# A nanobody against a DUF721 domain-containing protein

The target, a DUF721 domain-containing protein from the Parcubacteria group: MELLKKRFSSLKKDLEERTKQDRIFRELFKQTLIKIFNTDKNLKYVKNFYLKSNLVFLETKNKSFAQEVSLREAEIIKQVNQKFIFAIKRIVIK

The starting nanobody, numbered sequentially along its chain like the target: QVQLQESGGGLVQAGGSLRLSCAASGTTFSILSMGWYRQAPGKERELVASIFSGGSTSYADSVKGRFTISRDNAKNTVYLQMNSLKPEDTAVYYCAVNTYRDNGNLIVTVYWGQGTQVTVSS

Folding the sequences together gives this model.
């Protein structure tokens, strides 16, 4: 019982840190999109996004928004990487 | 404020090893992650490796399998073990620390070390 409680506490701490990391990334990425597109109106086209293996997966059904993100991918990545120590390489649109 | 003290750079032959250290100190701060960047002459600064407070790590493709990032939580110190060094690893290596403040308004800050030279001779 004591060993299981220690393992659960360690797992809970890891999950809390990962959740905090995700929240910080999400806010920074949103702020970057607003800055680059000079509007927050495009955020309504973002169904979801997440970071996995140095890749940002962006879910959107709006083809025009998807194309704009792809065209400005390098600038978006550059600005995010200036403030977030995590070598983002690509934005993958789903 | 966060202060960073780097050490461990130098000259090494190709195939050799070096271990970089960076100790973070200062007033109250919350650390999100620590990491190492490098900048070779005429090139942009690039992330080499990072480690989050929860232990997750990330590496540049060019160093995977050769470099290992680790952290000593008791000392607030991050390490970069560099093995199988190549001449293309020659650069100034910078320690970087991501801090955050979360009081309803998220503020994320990056602190940089002064840099330490790593030179890999062929």
């Amino acid at each position: 019982m004591e060993l299981l409680k220690k393992r659960f506490s360690s797992l809970k701490k890891d999950l809390e840190e990962r959740t905090k990391q995700d929240r910080i990334f999400r806010e920074l990425f949103k702020q970057t999109l607003i800055k680059i597109f000079n509007t927050d109106k495009n955020l309504k086209y973002v169904k979801n996004f997440y970071l996995k293996s140095n890749l940002v997966f962006l879910e959107t059904k709006n083809k025009s928004f998807a194309q704009e993100v792809s065209l400005r991918e390098a600038e978006i990545i550059k600005q995010v990487n200036q403030k977030f120590i995590f070598a983002i390489k690509r934005i993958v649109i789903k | 404020q966060v202060q960073l003290q780097e050490s461990g750079g130098g000259l090494v032959q190709a195939g050799g090893s070096l271990r970089l250290s960076c100790a973070a100190s200062g007033t109250t701060f919350s650390i999100l992650s620590m990491g190492w960047y490098r900048q070779a002459p005429g090139k942009e600064r690039e992330l080499v490796a990072s480690i989050f407070s929860g232990g997750s790590t990330s590496y540049a493709d060019s160093v995977k399998g050769r470099f290992t990032i680790s952290r000593d939580n008791a000392k607030n110190t991050v390490y970069l073990q560099m093995n199988s060094l190549k001449p293309e690893d020659t650069a100034v290596y910078y320690c970087a620390v991501n801090t955050y403040r979360d009081n309803g308004n998220l503020i994320v800050t990056v602190y940089w070390g002064q840099g330490t030279q790593v030179t890999v001779s062929s």

All structures and binding changes described here were computed, and none was measured in the lab.

## The CDR2 and CDR3 loops

Introduced together into the starting binder, S53T and D102E were a predicted improvement for binding. In CDR2, S53 had hydrogen-bonded to the target's E17, whereas threonine, with its extra methyl group, packed against it. In CDR3, the longer glutamate preserved the salt bridge to the target's R23. Either mutation could have supplied the gain, and this variant became the working design.

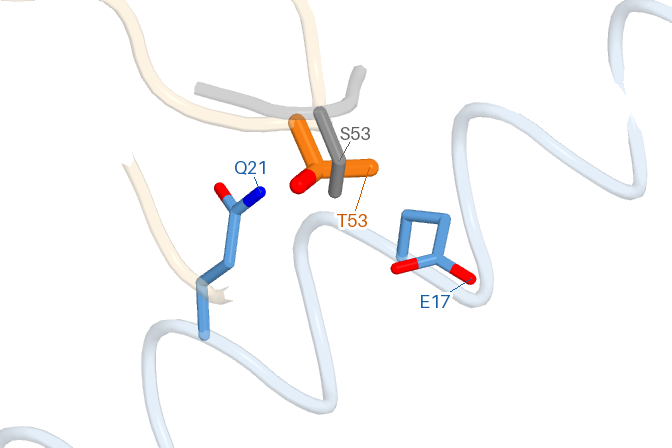
S53T beside the target's E17 and Q21, with the old side chain gray, the new one orange and target residues blue. Throughout, dashed lines are the polar contacts of just the one model drawn; the text follows the consensus of the predictions, so the two can differ.

The N98M and Y100I variant was expected to bind far more weakly than the working design and was dropped. In CDR3, N98 had hydrogen-bonded to the backbone of the target's K83 and I85, while Y100 had lain against its K20 and I24 and hydrogen-bonded to K20. Neither replacement has a comparable polar group. That may explain the loss, but the variant could not be placed reliably on the target.

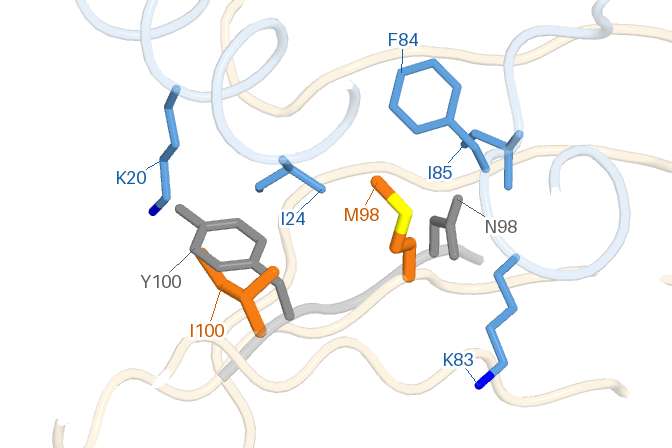
N98M and Y100I with the target's K20, I24 and K83 to I85.

In terms of predicted binding, S33G with S56R was an improvement, and both were carried forward. Binder position 33, in CDR1, had only grazed the target's I85, and as glycine it grazed F86 too. In CDR2, S56 had lacked a steady partner, but arginine reached the target's D22 to form a salt bridge. The new charge pair or the room left by glycine may have helped, although framework residue L47 lost its contact with F86.

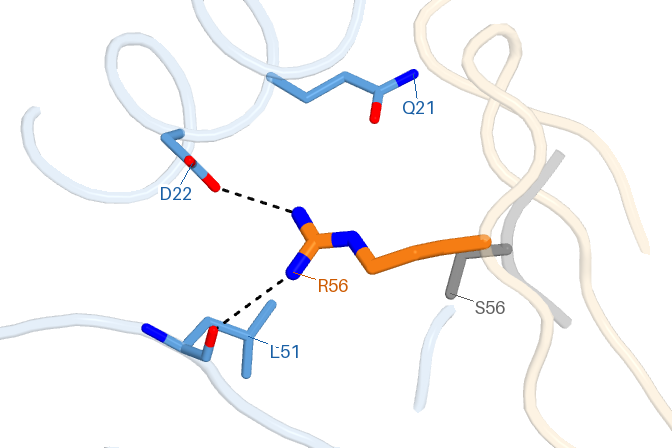
S56R near the target's Q21, D22 and L51.

With S58I and V108Y, predicted binding deteriorated sharply, and neither was kept. S58 in CDR2 had hydrogen-bonded to the target's N54, which an isoleucine side chain cannot do. V108 in CDR3 had only brushed the target's I24 and K83, and tyrosine may have been too large for that space. No trustworthy binding arrangement emerged to test either idea.

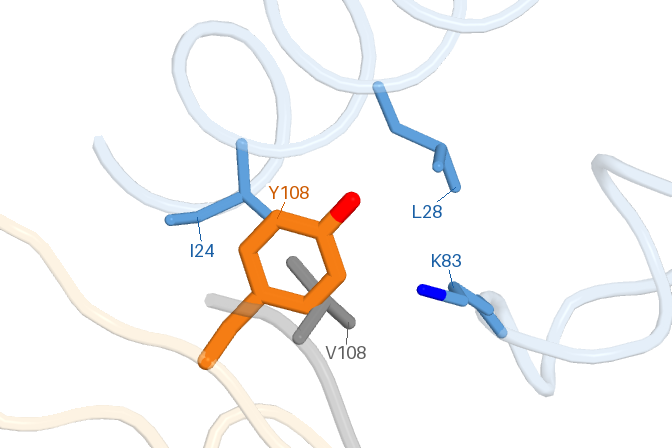
V108Y with the target's I24, L28 and K83.

## Contacts around the target's I24 and F86

Once L32T and S58D were made, the binder was predicted to hold the target much more loosely, so the working design stood. L32 in CDR1 had nestled against the target's Q21, I24, F84 and F86, whereas the smaller, more polar threonine only skimmed Q21 and I24. The binder's D58 kept the hydrogen bond to the target's N54 and packed against F86, but the R56 salt bridge disappeared. Lost hydrophobic contact at position 32 was a plausible cause.

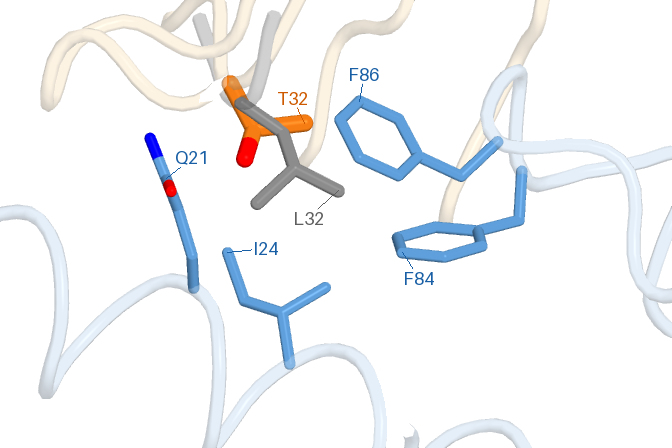
L32T among the target's Q21, I24, F84 and F86.

Introduced next, F52W and V108L were a computed gain for binding and entered the working design. In CDR2, tryptophan met the same target residues as phenylalanine (Q21, L51, F84 and F86), presumably with more surface. L108 turned a glancing contact into packing against the target's I24, L28 and K83, and the binder's L47 returned to F86. These contacts apparently outweighed the loss of the binder's S50 contact with I85 and of its salt bridges from R56 to D22 and D61 to K89.

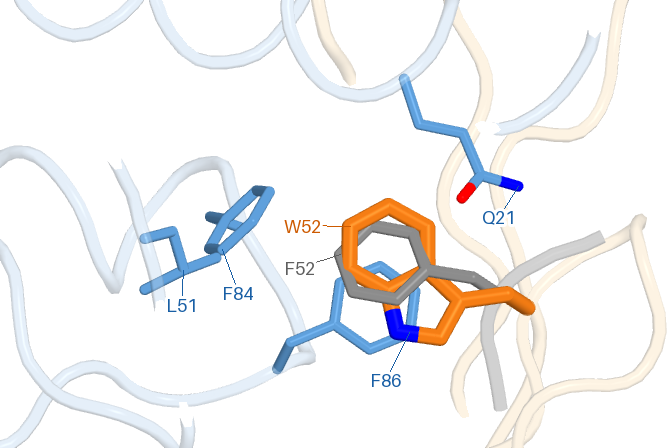
F52W against the target's Q21, L51, F84 and F86.

The I51F and L106V variant was expected to bind on par with the working design and was not retained. Binder position 51, in CDR2, hardly reached the target's F86 with either side chain. In CDR3, valine preserved the leucine's packing against the target's I24 and E27 and its hydrogen bond to Q31, which came from the binder's backbone and so needed no particular side chain. A new backbone hydrogen bond from the binder's T53 to Q21 brought no net gain.

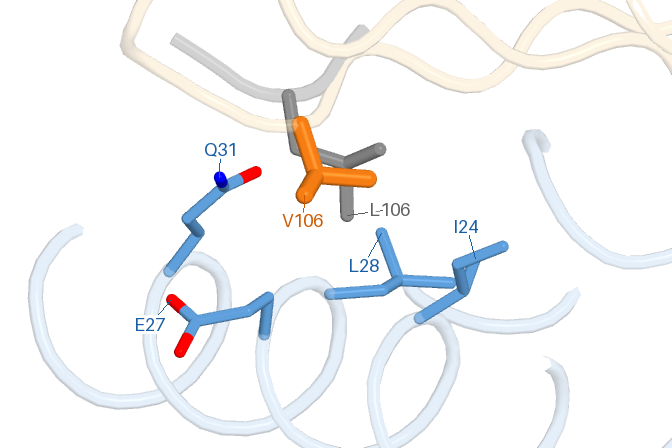
L106V beside the target's I24, E27, L28 and Q31.

For predicted binding, S50D with Y100F was neither a gain nor a loss, and the working design stayed the same. Binder position 50, in CDR2, rested against the target's F86 as either serine or aspartate. Y100 by now only packed against the target's I24, and phenylalanine kept that contact while adding K20. The tyrosine hydroxyl therefore seemed dispensable when the ring remained.

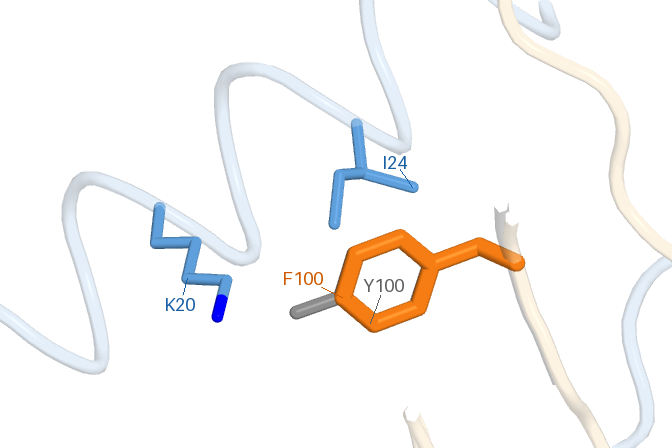
Y100F with the target's K20 and I24.

## CDR1 and the target's F84–F86 loop

With G33L and L108F, computed binding fell steeply, and the pair was discarded. The binder's L33 pressed against the target's F84 and I85, while F108 kept I24 and L28 but lost K83. New contacts appeared elsewhere, including the binder's D61 salt bridge to K89, yet its L32 and S50 both came away from F86. Bulk at position 33 may have displaced these neighbors, though the phenylalanine could also have contributed.

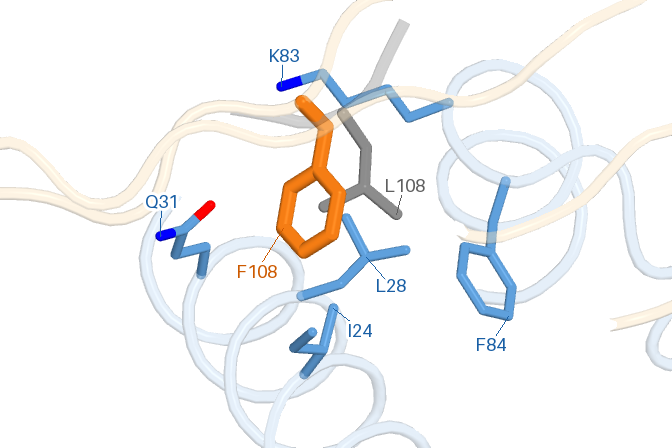
L108F with the target's I24, L28, Q31, K83 and F84.

Once G33Y and S50A were in place, the binder was modelled as binding far more loosely, and both were set aside. Tyrosine packed against the target's F84 and I85, and binder position 50 switched from F86 to I85. The binder's L32 again lost F86, L47 lost A87, and N98 lost its hydrogen bond to the I85 backbone. A side chain can thus make contacts of its own while apparently spoiling more useful ones nearby.

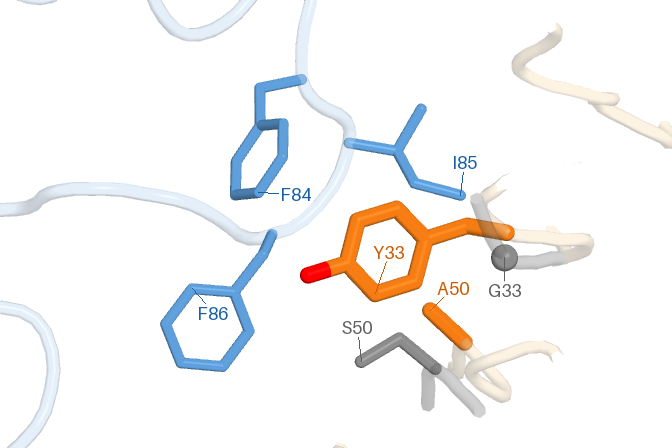
G33Y and S50A beside the target's F84, I85 and F86.

Introduced into the working design, L32I and I51Y were a large predicted setback and were not kept. Isoleucine still met the target's Q21 and I24 but missed F84 and F86, and the binder's Y51 found no stable partner. New hydrogen bonds from the binder's T53 to E17 and Q21 did not compensate. Isoleucine is the same size as leucine but branches nearer the backbone, suggesting that shape mattered at position 32.

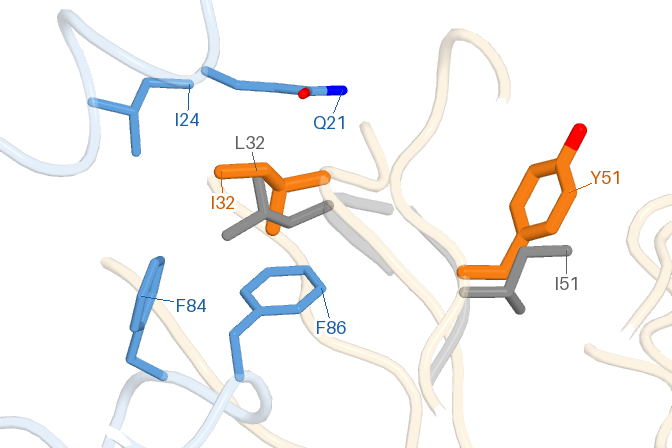
L32I and I51Y with the target's Q21, I24, F84 and F86.

The G33V and Y100V variant was expected to bind much more weakly and went no further. The binder's V33 packed against the target's I85 and V100 still touched I24, while its N98 and L108 gained F84. However, its L32 and S50 lost F86, and L106 lost the backbone hydrogen bond to Q31. Even valine may have crowded position 33, although the missing ring at position 100 was another candidate.

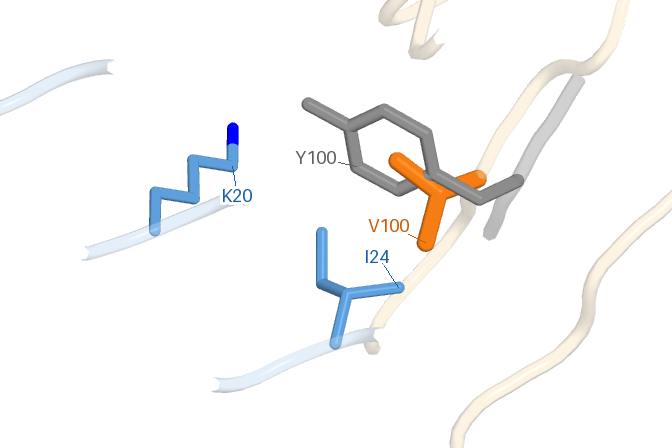
Y100V beside the target's K20 and I24.

In terms of predicted binding, I51A with S58D was a step backward, leaving the working design unchanged. Alanine gave up the isoleucine's faint contact with the target's F86. Binder position 58 exchanged a light touch on the target's N54 for one on F86, and the binder's L47 lost F86. These modest changes did not clearly explain the decline.

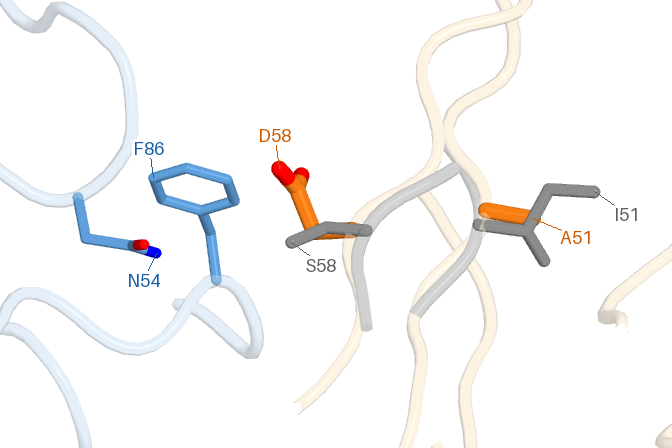
S58D and I51A near the target's N54 and F86.

With L32V and L106V, predicted binding deteriorated, and the pair was dropped. The binder's V32 held the target's I24 and F86 but lost Q21 and F84, and its L47 also left F86. V106 again preserved the leucine's contacts. Because L106V had already appeared in a neutral step, the shorter side chain at position 32 was the likelier cause.

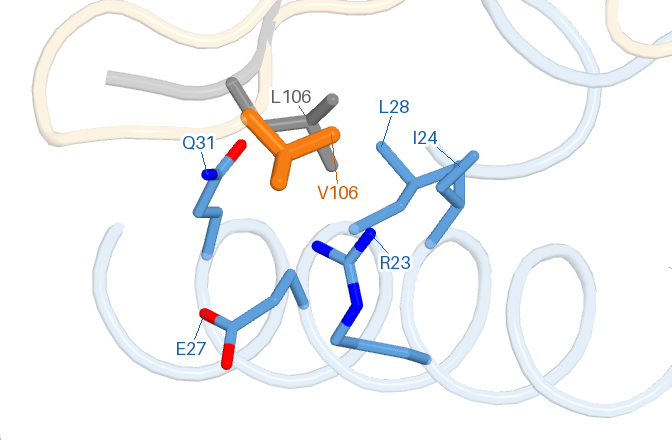
L106V with the target's R23, I24, E27, L28 and Q31.

## Polar and charged contacts of CDR2 and CDR3

Once R56K and N98K were made, the binder was predicted to bind far more loosely, and neither was retained. R56 had by then been sitting near the target's R18, a like charge, and lysine kept that positive charge. At binder position 98, lysine replaced the short amide that bonded to the target's K83 and I85 backbone, probably a poor geometric match. This remained an inference, because the modelled complex was too uncertain to interpret.

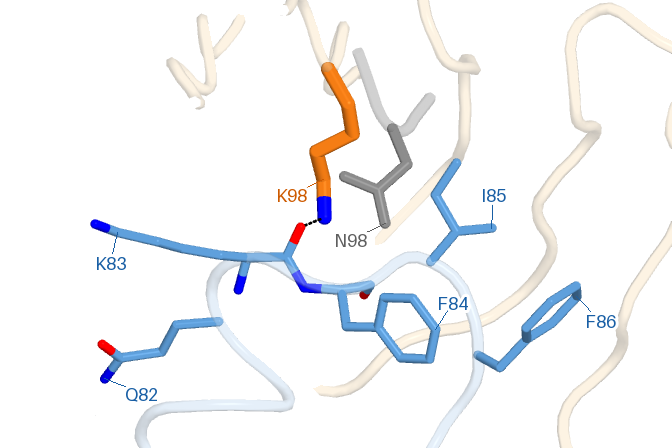
N98K beside the target's Q82 to F86.

Introduced together, Y100E and E102T were a major predicted setback and were discarded. The binder's E100 left the target's I24 for a salt bridge with K20, while the short, neutral T102 lost the bridge to R23. The binder shifted, pulling L32 off I24, F84 and F86. New framework contacts, including a salt bridge from its E44 to the target's K78, apparently could not replace that hydrophobic packing.

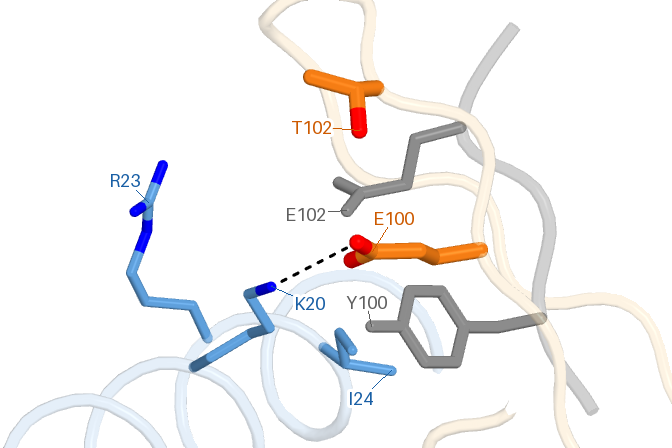
Y100E and E102T with the target's K20, R23 and I24.

The W52L and N98V variant was expected to show far weaker binding and was not carried forward. The binder's L52 kept the target's Q21, F84 and F86 but no longer reached L51. V98 still packed against I85, without the asparagine's hydrogen bonds. The binder's L47 and S50 gained contacts with I85, but its L32 and S50 lost F86 and its Y37 lost a hydrogen bond to the I85 backbone. Both mutations plausibly contributed.

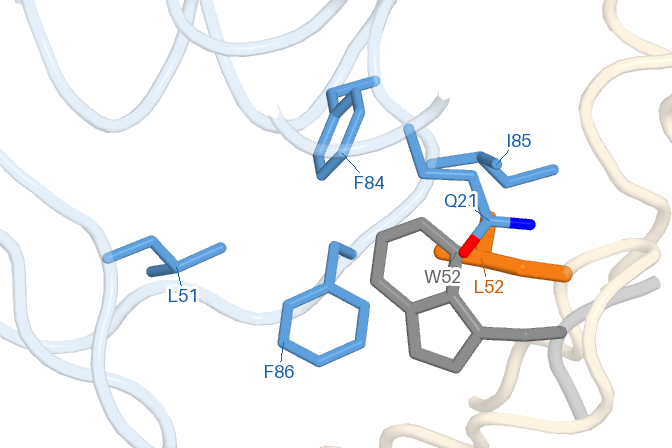
W52L among the target's Q21, L51 and F84 to F86.

For predicted binding, G54N with L106R was a loss, so the working design stood. In CDR2, G54 had only grazed the target's E17 and Q21, whereas asparagine packed against E17 and hydrogen-bonded to D14. The binder's T53 also gained a hydrogen bond to E17. R106, however, made no lasting contact, even though leucine had lain beside the target's acidic E27. Losing that packing, along with the I24 and Q31 contacts, probably outweighed the gains.

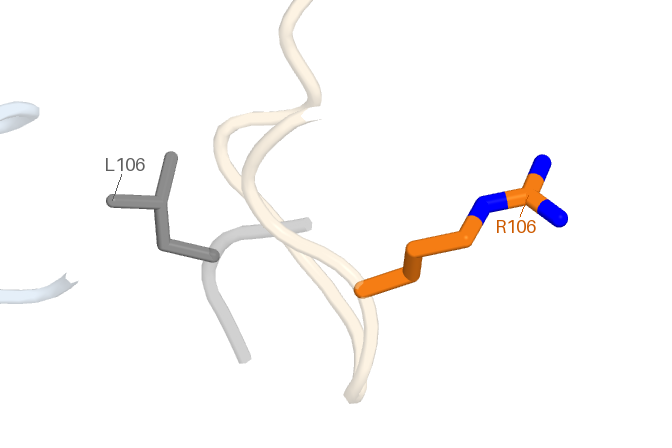
L106R, with the old binder laid onto the new pose and no target residue close enough to be drawn.

## The whole interface

The best design overall carried S33G, F52W, S53T, S56R, D102E and V108L. It had a confidently modelled interface and was predicted to bind far better than the starting nanobody.

Its sequence: QVQLQESGGGLVQAGGSLRLSCAASGTTFSILGMGWYRQAPGKERELVASIWTGGRTSYADSVKGRFTISRDNAKNTVYLQMNSLKPEDTAVYYCAVNTYRENGNLILTVYWGQGTQVTVSS

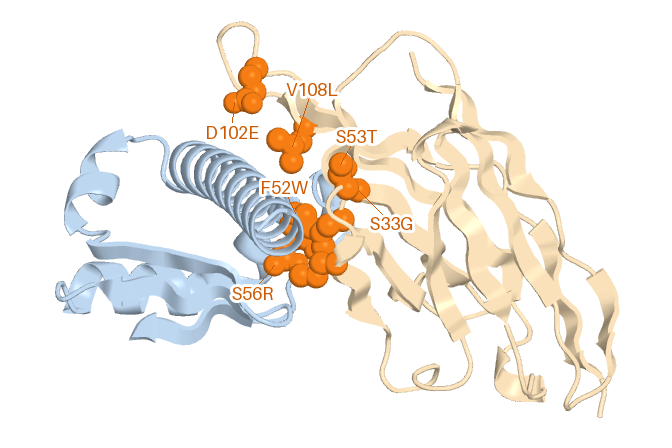
The final complex, with the target pale blue, the binder pale orange and the side chains that differ from the start as orange spheres.

The predictions favored hydrophobic coverage of the target's helix around Q21, I24 and L28 and of its F84–F86 loop. On the binder, that meant leucine at 32, a large aromatic at 52, an aromatic ring at 100, leucine or valine at 106 and leucine at 108, supported by Y37, L47, S50 and V110. The preferred polar contacts were N98 to the target's K83 and I85 backbone and an acid at 102 facing its R23. The case for R56 was less clear, since its salt bridge did not last.

Mutations came in pairs, so these preferences are inferences. The predictions argued against side chains of valine's size or larger at binder position 33, residues branched near the backbone at 32, aromatics at 108, arginine at 106 and replacing N98. Above all, they favored keeping the binder's L32 against the target's F86: every variant that lost this contact was predicted to bind far worse, whatever it gained elsewhere.